# Fitting a minibinder to a helical face of a histidine kinase

The surface covered by this binder was a mostly helical face of a histidine kinase from Hyphomicrobiales. Leucines and valines lay along it, with acidic and polar side chains beside them and a phenylalanine in an adjoining loop.

Target sequence: MGAHQVPSLIGTSEKVVDGQTVYPPKLLDLVHLSCQTFGDPELERDVLLLFLDQVESTGRALRATTSAVERGRLYHLVKGSARGVGAFQLAALAEDGEDDPQDDAHLAATLSAIEAVSSRVDELLAI

Starting binder, 79 residues: QSSFSLDSLRRLLLSLFFGGGGKDAVDRLVKIIKRYLNNPEEIRRFILAFVEEAEDYEEDDDEEFEEALDDFARRLLSD

Structure prediction before any mutation:
Amino acid sequence: MGAHQVPSLIGTSEKVVDGQTVYPPKLLDLVHLSCQTFGDPELERDVLLLFLDQVESTGRALRATTSAVERGRLYHLVKGSARGVGAFQLAALAEDGEDDPQDDAHLAATLSAIEAVSSRVDELLAI
Amino acid sequence: QSSFSLDSLRRLLLSLFFGGGGKDAVDRLVKIIKRYLNNPEEIRRFILAFVEEAEDYEEDDDEEFEEALDDFARRLLSD
């Protein structure tokens, strides 16, 4: 439960975070996640905590590396985990980065998407 | 793209096994799997499938990754 009860969680579109335009309203496909976790709220929470730890760690590594090879590896990891939990826009951006690891625009887009998805997950977990 | 099977859960958990979650991630994964699999034969099959798919994620021989995978397997098989 977040600090603010914002109407956007009650049948309205996702809000734009802090004036930034982020990706489409479905940052995380909750139907997909529920299917993957058998509709079990405790399992969903554990999966989201695992995802948050991983994507934040991978995002830090992406910011730190200058190697196109290492970027490709990290993009591949993000793509897999994002697809798994239903963060399909993040997965698509990571795939674009994996296909062209030297493009700094792909890196910036992926890092921005990681931040957006992480914030969404924080809201769902009330942390 | 919805999937409703233990195979899908295994693939999801495998994708979350990577990426530097450390010991806390392994602890959480073991807790999750033991909630759904109590039969030793089912756990063994899960481990074998998990390890086999983990080889597809391995880019270099990584002793830390292999040890984490072994630790994960041992903890799943223990009471």

The binder met this face mainly through helix 1, helix 2 and the glycine-rich loop between them. In each round, a script mutated the template, the best design so far. All structures and effects on binding were computed, not measured.

## The connecting loop and its neighbours

Round 1 introduced G22S+E66K+A73E, in the loop and helix 4, where none of the old residues had steady target contact. The combination was predicted to enhance affinity and became the template. S22 hydrogen-bonded to the target's D53, and binder K31 gained a salt bridge to target D46, although binder Y36 left target F38. The new polar bonds may have helped, but K66 and E73 could have acted without contacting the target.

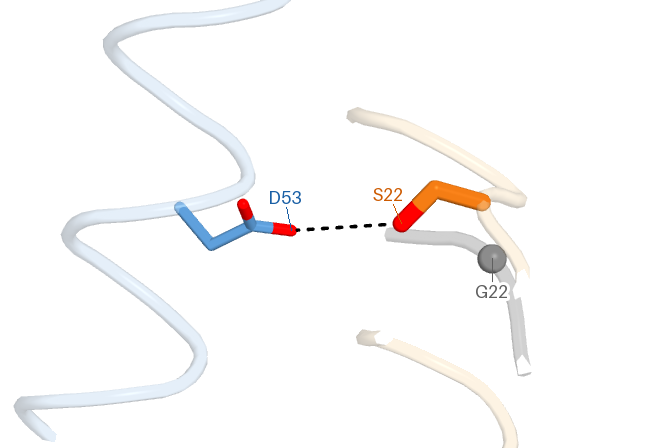
G22S beside target D53, with the old side chain gray, the new one orange and target residues blue. Only one of the repeated predictions is pictured each time, with dashes for its possible hydrogen bonds; some don't hold up in repeat predictions, and the text doesn't count them.

Round 2 tested S8Q+S15A+F18S. In helix 1, S8 had no steady partner and S15 grazed the target's G80 and S81, while F18 in the loop lay against target L77. The mutations yielded a tighter predicted binder and were kept. Q8 hydrogen-bonded to the backbone of target C35 and Q36 and rested on target F38, whereas A15 and S18 made only light contact. Glutamine's longer reach was a plausible source of the gain.

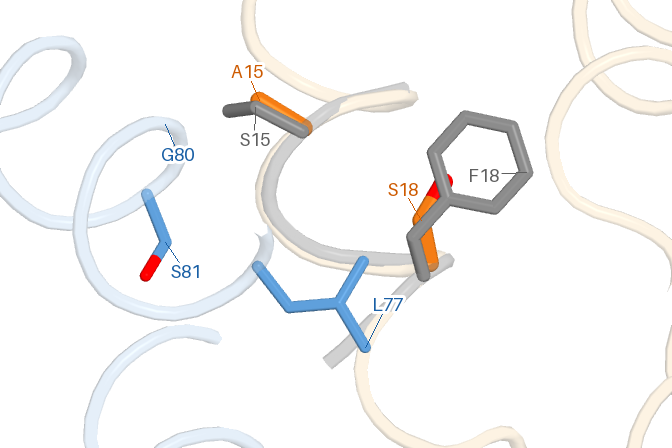
S15A and F18S with target L77, G80 and S81.

In round 3, G21Q+A25S replaced a loop glycine with no steady contact and a helix 2 alanine that brushed the target's L50 and D53. Predicted affinity held steady, and the template stayed. Q21 hydrogen-bonded to target Q54 and S25 to target D53. Exposed polar groups must give up water to pair, which may explain why these bonds brought no clear benefit.

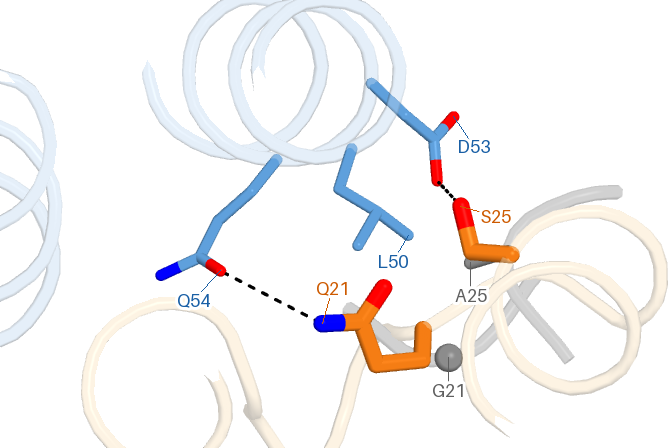
A25S and G21Q with target L50, D53 and Q54.

## The helices and the N-terminal loop

Round 4 made S5H+L13A. S5, in the N-terminal loop, had lightly touched the target's F38, and L13, in helix 1, its L50. The prediction was, in a word, worse. H5 settled on F38, but A13 had no steady contact, and binder L16 lost its packing on target F51 and S81. The larger L13 may have helped position its neighbours.

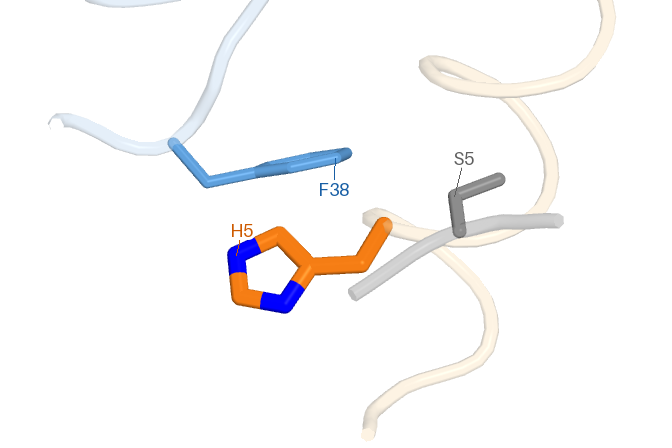
S5H with target F38.

Round 5 brought L29M+Y36S to helix 2. L29 had rested on the target's L50, while Y36 hydrogen-bonded to its D40 and lay against its L43. The variant was computed to be about equivalent to the template, which remained in place. M29 preserved the hydrophobic contact and S36 had no steady partner, suggesting that the tyrosine was dispensable here.

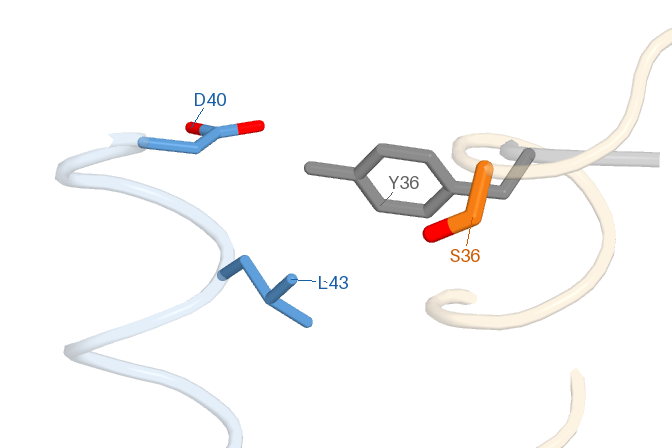
Y36S with target D40 and L43.

Round 6 revisited those positions with R28E+L29K+Y36Q. The additional residue, R28 in helix 2, had lain across the target's D46, L49 and L50 and formed a salt bridge with D46. The set was predicted to reduce affinity greatly, and no reliable bound arrangement emerged. A glutamate facing an aspartate and a lysine facing a leucine were both plausible causes.

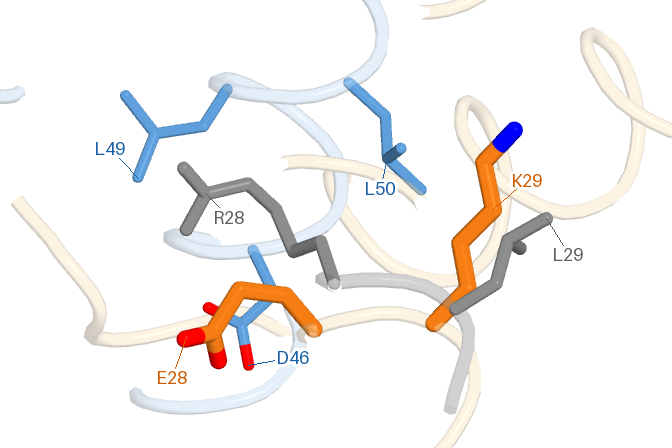
R28E and L29K with target D46, L49 and L50, the variant laid onto the earlier design's pose.

Round 7 tested F4I+L12E. F4, near the N-terminus, had leaned on the target's F38, and L12, in helix 1, on its Q36, V47 and G84. The pair yielded a looser predicted binder. I4 still reached F38, but E12 kept only G84, and binder L29 came off target L50. A carboxylate was probably ill suited to the largely nonpolar site that leucine had filled.

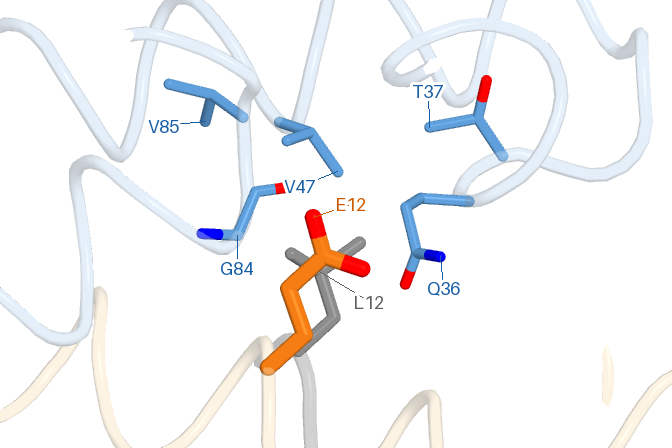
L12E with target Q36, T37, V47, G84 and V85.

In round 8, F4Y+R28K conservatively altered the ring on the target's F38 and the basic residue paired with its D46. Modelled affinity fell. Y4 had no steady contact, while K28 stayed on target L49 and L50 but lost the salt bridge. Binder S22 also lost its bond to target D53. Positive charge alone apparently did not reproduce arginine's fit, though the tyrosine may have shared the cost.

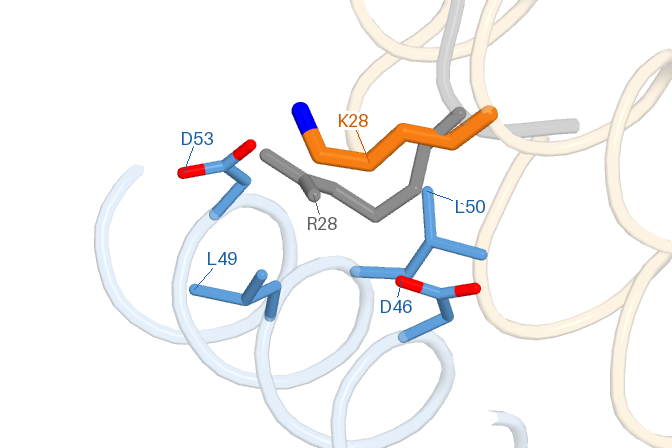
R28K with target D46, L49, L50 and D53.

## The loop and helix 1

Round 9 applied G19S+G21Q to the loop. G19 had skimmed the target's Q54, S57, T58 and L77, and G21 had no steady partner. The computed verdict was better, and this variant became the template. S19 only brushed target R73, and Q21 target D53, so the contacts did not explain the gain. Replacing glycines may have reduced the flexibility lost on binding.

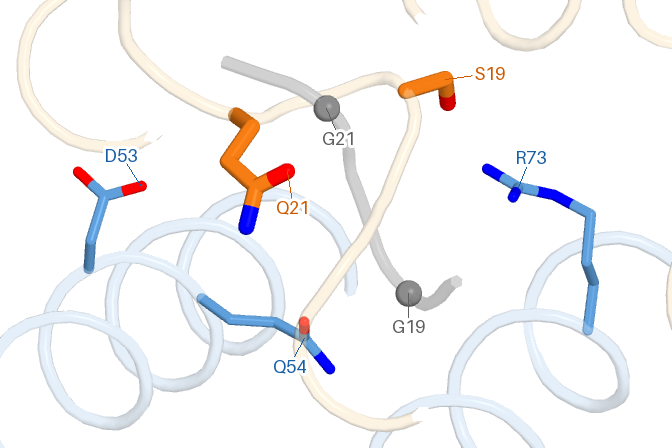
G19S and G21Q with target D53, Q54 and R73, the old binder laid onto the new pose.

Round 10 made L12I+S18I. L12 had sat against the target's Q36, V47 and G84, and S18 by now against its Q54 and L77. Against the template, predicted binding was far worse. I12 traded target Q36 for V85, I18 scarcely reached L77, and binder L16 lost target V47 and S81. Isoleucine branches closer to the backbone than leucine, which could have disturbed the seating of helix 1.

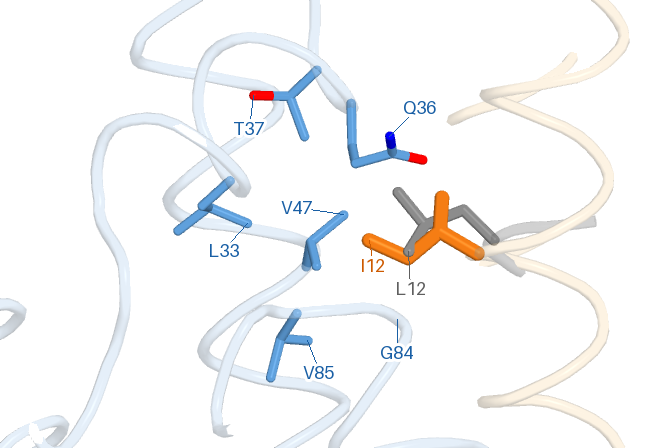
L12I with target L33, Q36, T37, V47, G84 and V85.

## Helix 2 and the acidic patch

Round 11 introduced I32K+R35H. I32 had packed against the target's L43 and D46, and R35 had formed salt bridges with its E42 and D46. The pair was predicted to be strongly affinity-reducing, and the complex could not be modelled with confidence. Lysine probably brought charge into a hydrophobic contact, while the shorter, mostly neutral histidine was unlikely to replace arginine.

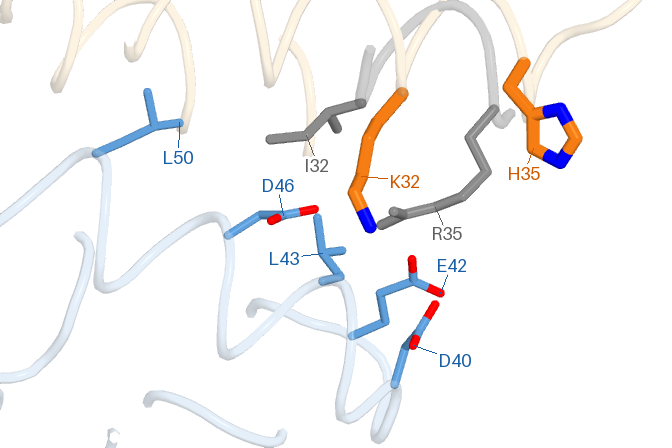
I32K and R35H with target D40, E42, L43, D46 and L50, the variant laid onto the earlier design's pose.

Round 12 combined L13I+R35N+D62N. L13 had grazed the target's L50, R35 had paired with its E42 and D46, and D62, in a later loop, had paired with its R73. The result was a much looser predicted binder. None of the new residues made steady contact, and binder Q8 lost its hold on target C35 and F38. The missing salt bridges probably outweighed new hydrogen bonds from binder L16 and S19.

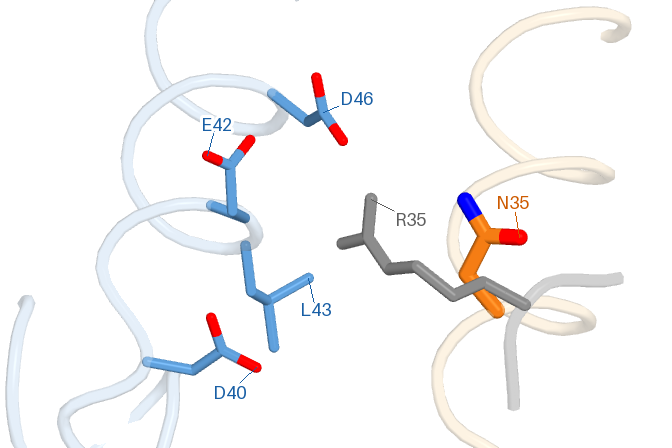
R35N with target D40, E42, L43 and D46.

In round 13, S18P+R28K+R35Q changed the loop serine on the target's Q54 and L77 and both arginines at its D46. Predicted affinity dropped. P18 and Q35 made only glancing contacts, and K28 kept target L50 but formed its salt bridge with target D53, which binder S22 no longer bonded. The relocated charge apparently did not make up for weaker pairing with the acidic patch.

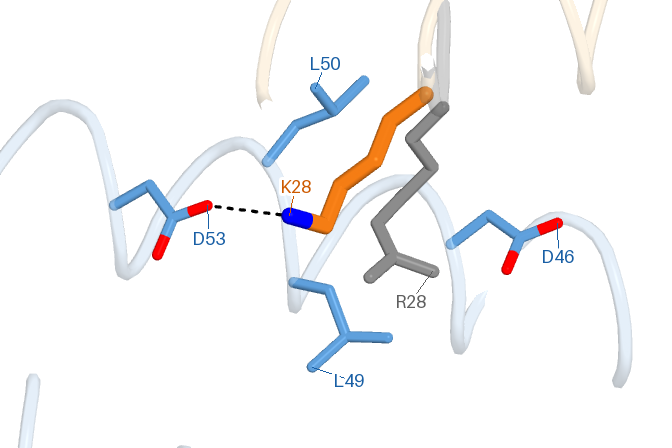
R28K with target D46, L49, L50 and D53.

Round 14 tested A15S+R28I. The backbone of A15 had hydrogen-bonded to the target's Q54, and R28 had spanned its D46, L49 and L50. In short, the prediction was far worse. The binder shifted, with S15 bonding to the backbone of target L77 and I28 resting on target D46, V47 and L50. Binder Q8 and L9 both left target F38. Hydrophobic packing seemed an inadequate substitute for R28's salt bridge, though either mutation could have caused the shift.

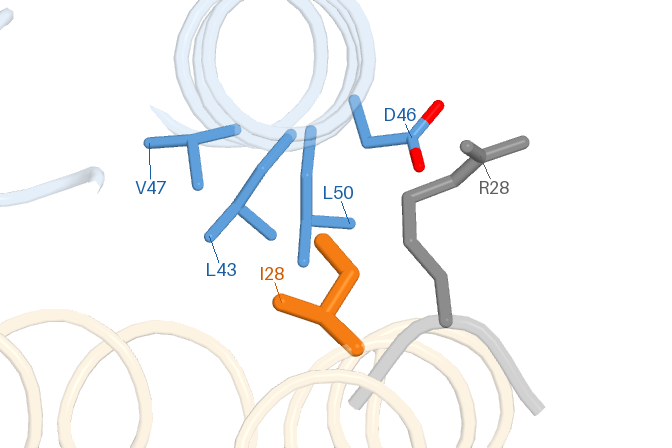
R28I with target L43, D46, V47 and L50, the old binder laid onto the new pose.

## The centre and rim of the interface

Round 15 made F4Y+L12F+S18N, at residues that had contacted the target's F38, its V47 and G84, and its Q54 and L77, respectively. Compared with the template, computed binding was much poorer, and no dependable pose was found. A rigid ring at position 12 may have been too bulky, consistent with a site selective for leucine's shape, but its effect was not isolated.

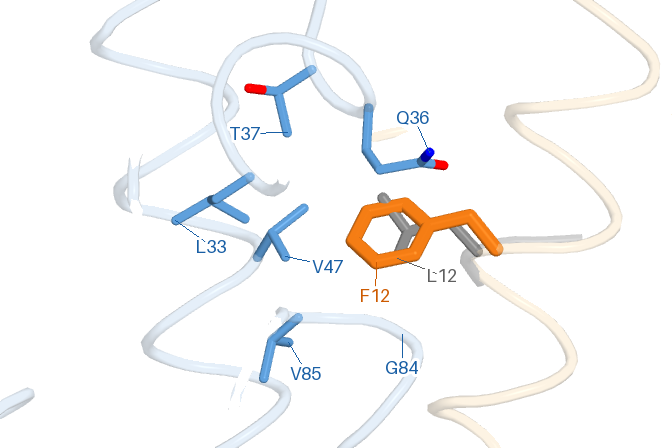
L12F with target L33, Q36, T37, V47, G84 and V85.

Round 16 applied F4W+R28Q+Y36F. F4 had rested on the target's F38, R28 had bridged to its D46, and Y36 had bonded to its D40. The combination was predicted to reduce affinity. W4 had no steady contact, Q28 kept only target L50, and F36 lay on target F38 and L43 without the hydrogen bond. Since round 5 had tolerated losing that bond, positions 4 and 28 were the likelier causes.

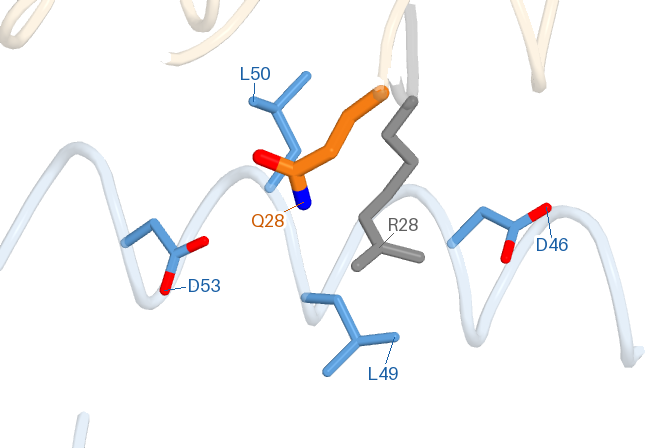
R28Q with target D46, L49, L50 and D53.

Round 17 paired A25S+Y57E. A25 by now lay against the target's D53, while Y57, in helix 3, had no steady target contact. The pair yielded a tighter predicted binder and became the template. S25 hydrogen-bonded to D53, and E57 made no steady contact. Because the same bond had appeared in the neutral round 3, the gain may have depended on the altered loop or on an indirect effect of E57.

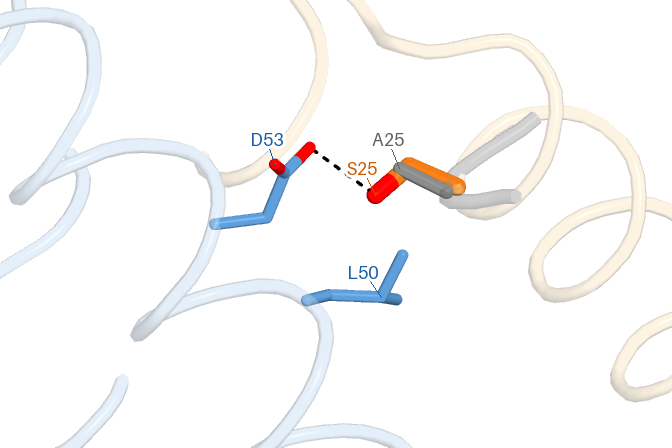
A25S with target L50 and D53.

In round 18, F4A+E53N replaced the ring on the target's F38 and a helix 3 glutamate with no steady partner. Predicted affinity fell sharply. Neither new residue held the target, and binder Q8 lost target Q36 and F38. Binder S5 and Y36 moved onto F38, apparently without compensating. F4 probably helped secure this end of the interface, though E53N may have contributed to the loss.

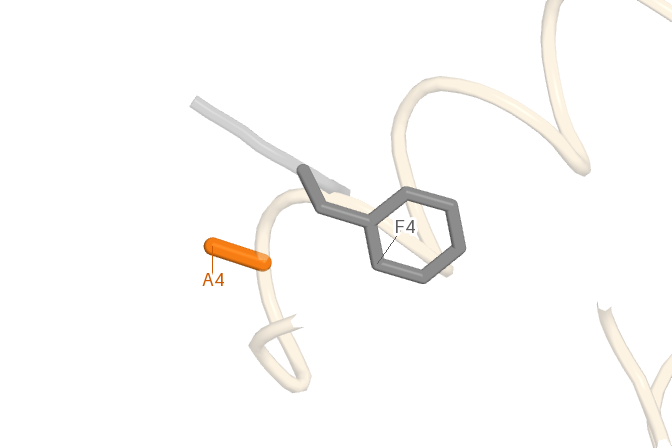
F4A, with the old binder laid onto the new pose and no target residue close enough to be drawn.

## What the target wants from a binder

The best design came from round 17 and carried S8Q+S15A+F18S+G19S+G21Q+G22S+A25S+Y57E+E66K+A73E. It was predicted to bind far better than the starting binder, with a confidently modelled interface.

Final sequence: QSSFSLDQLRRLLLALFSSGQSKDSVDRLVKIIKRYLNNPEEIRRFILAFVEEAEDEEEDDDEEFKEALDDFERRLLSD

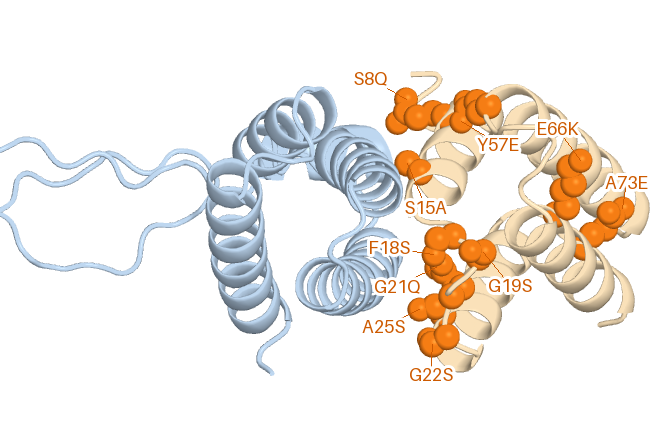
The final complex, with the target pale blue, the binder pale orange and side chains that differ from the start as orange spheres.

Mutations always came in groups, so each single-position preference was an inference. The predictions favored a hydrophobic centre, with binder L12 on target V47 and G84, binder L16 on target V47, L50 and F51, and binder I32 on target L43. Position 29 accepted leucine or methionine against target L50. At one end, binder F4, Q8 and L9 gathered around target F38, with the glutamine also bonding to the target backbone.

For the acidic patch of target D40, E42 and D46, the predictions favored arginines at binder positions 28 and 35, supported by K31. Near target D53, they favored the small hydroxyl side chains of binder S22 and S25, next to a loop with fewer glycines. Binder Y36 appeared replaceable.

The changes to avoid, according to the predictions, were charge at binder positions 12, 29 or 32, a different shape at position 12, and replacement of F4 or either interface arginine, even by a close chemical relative.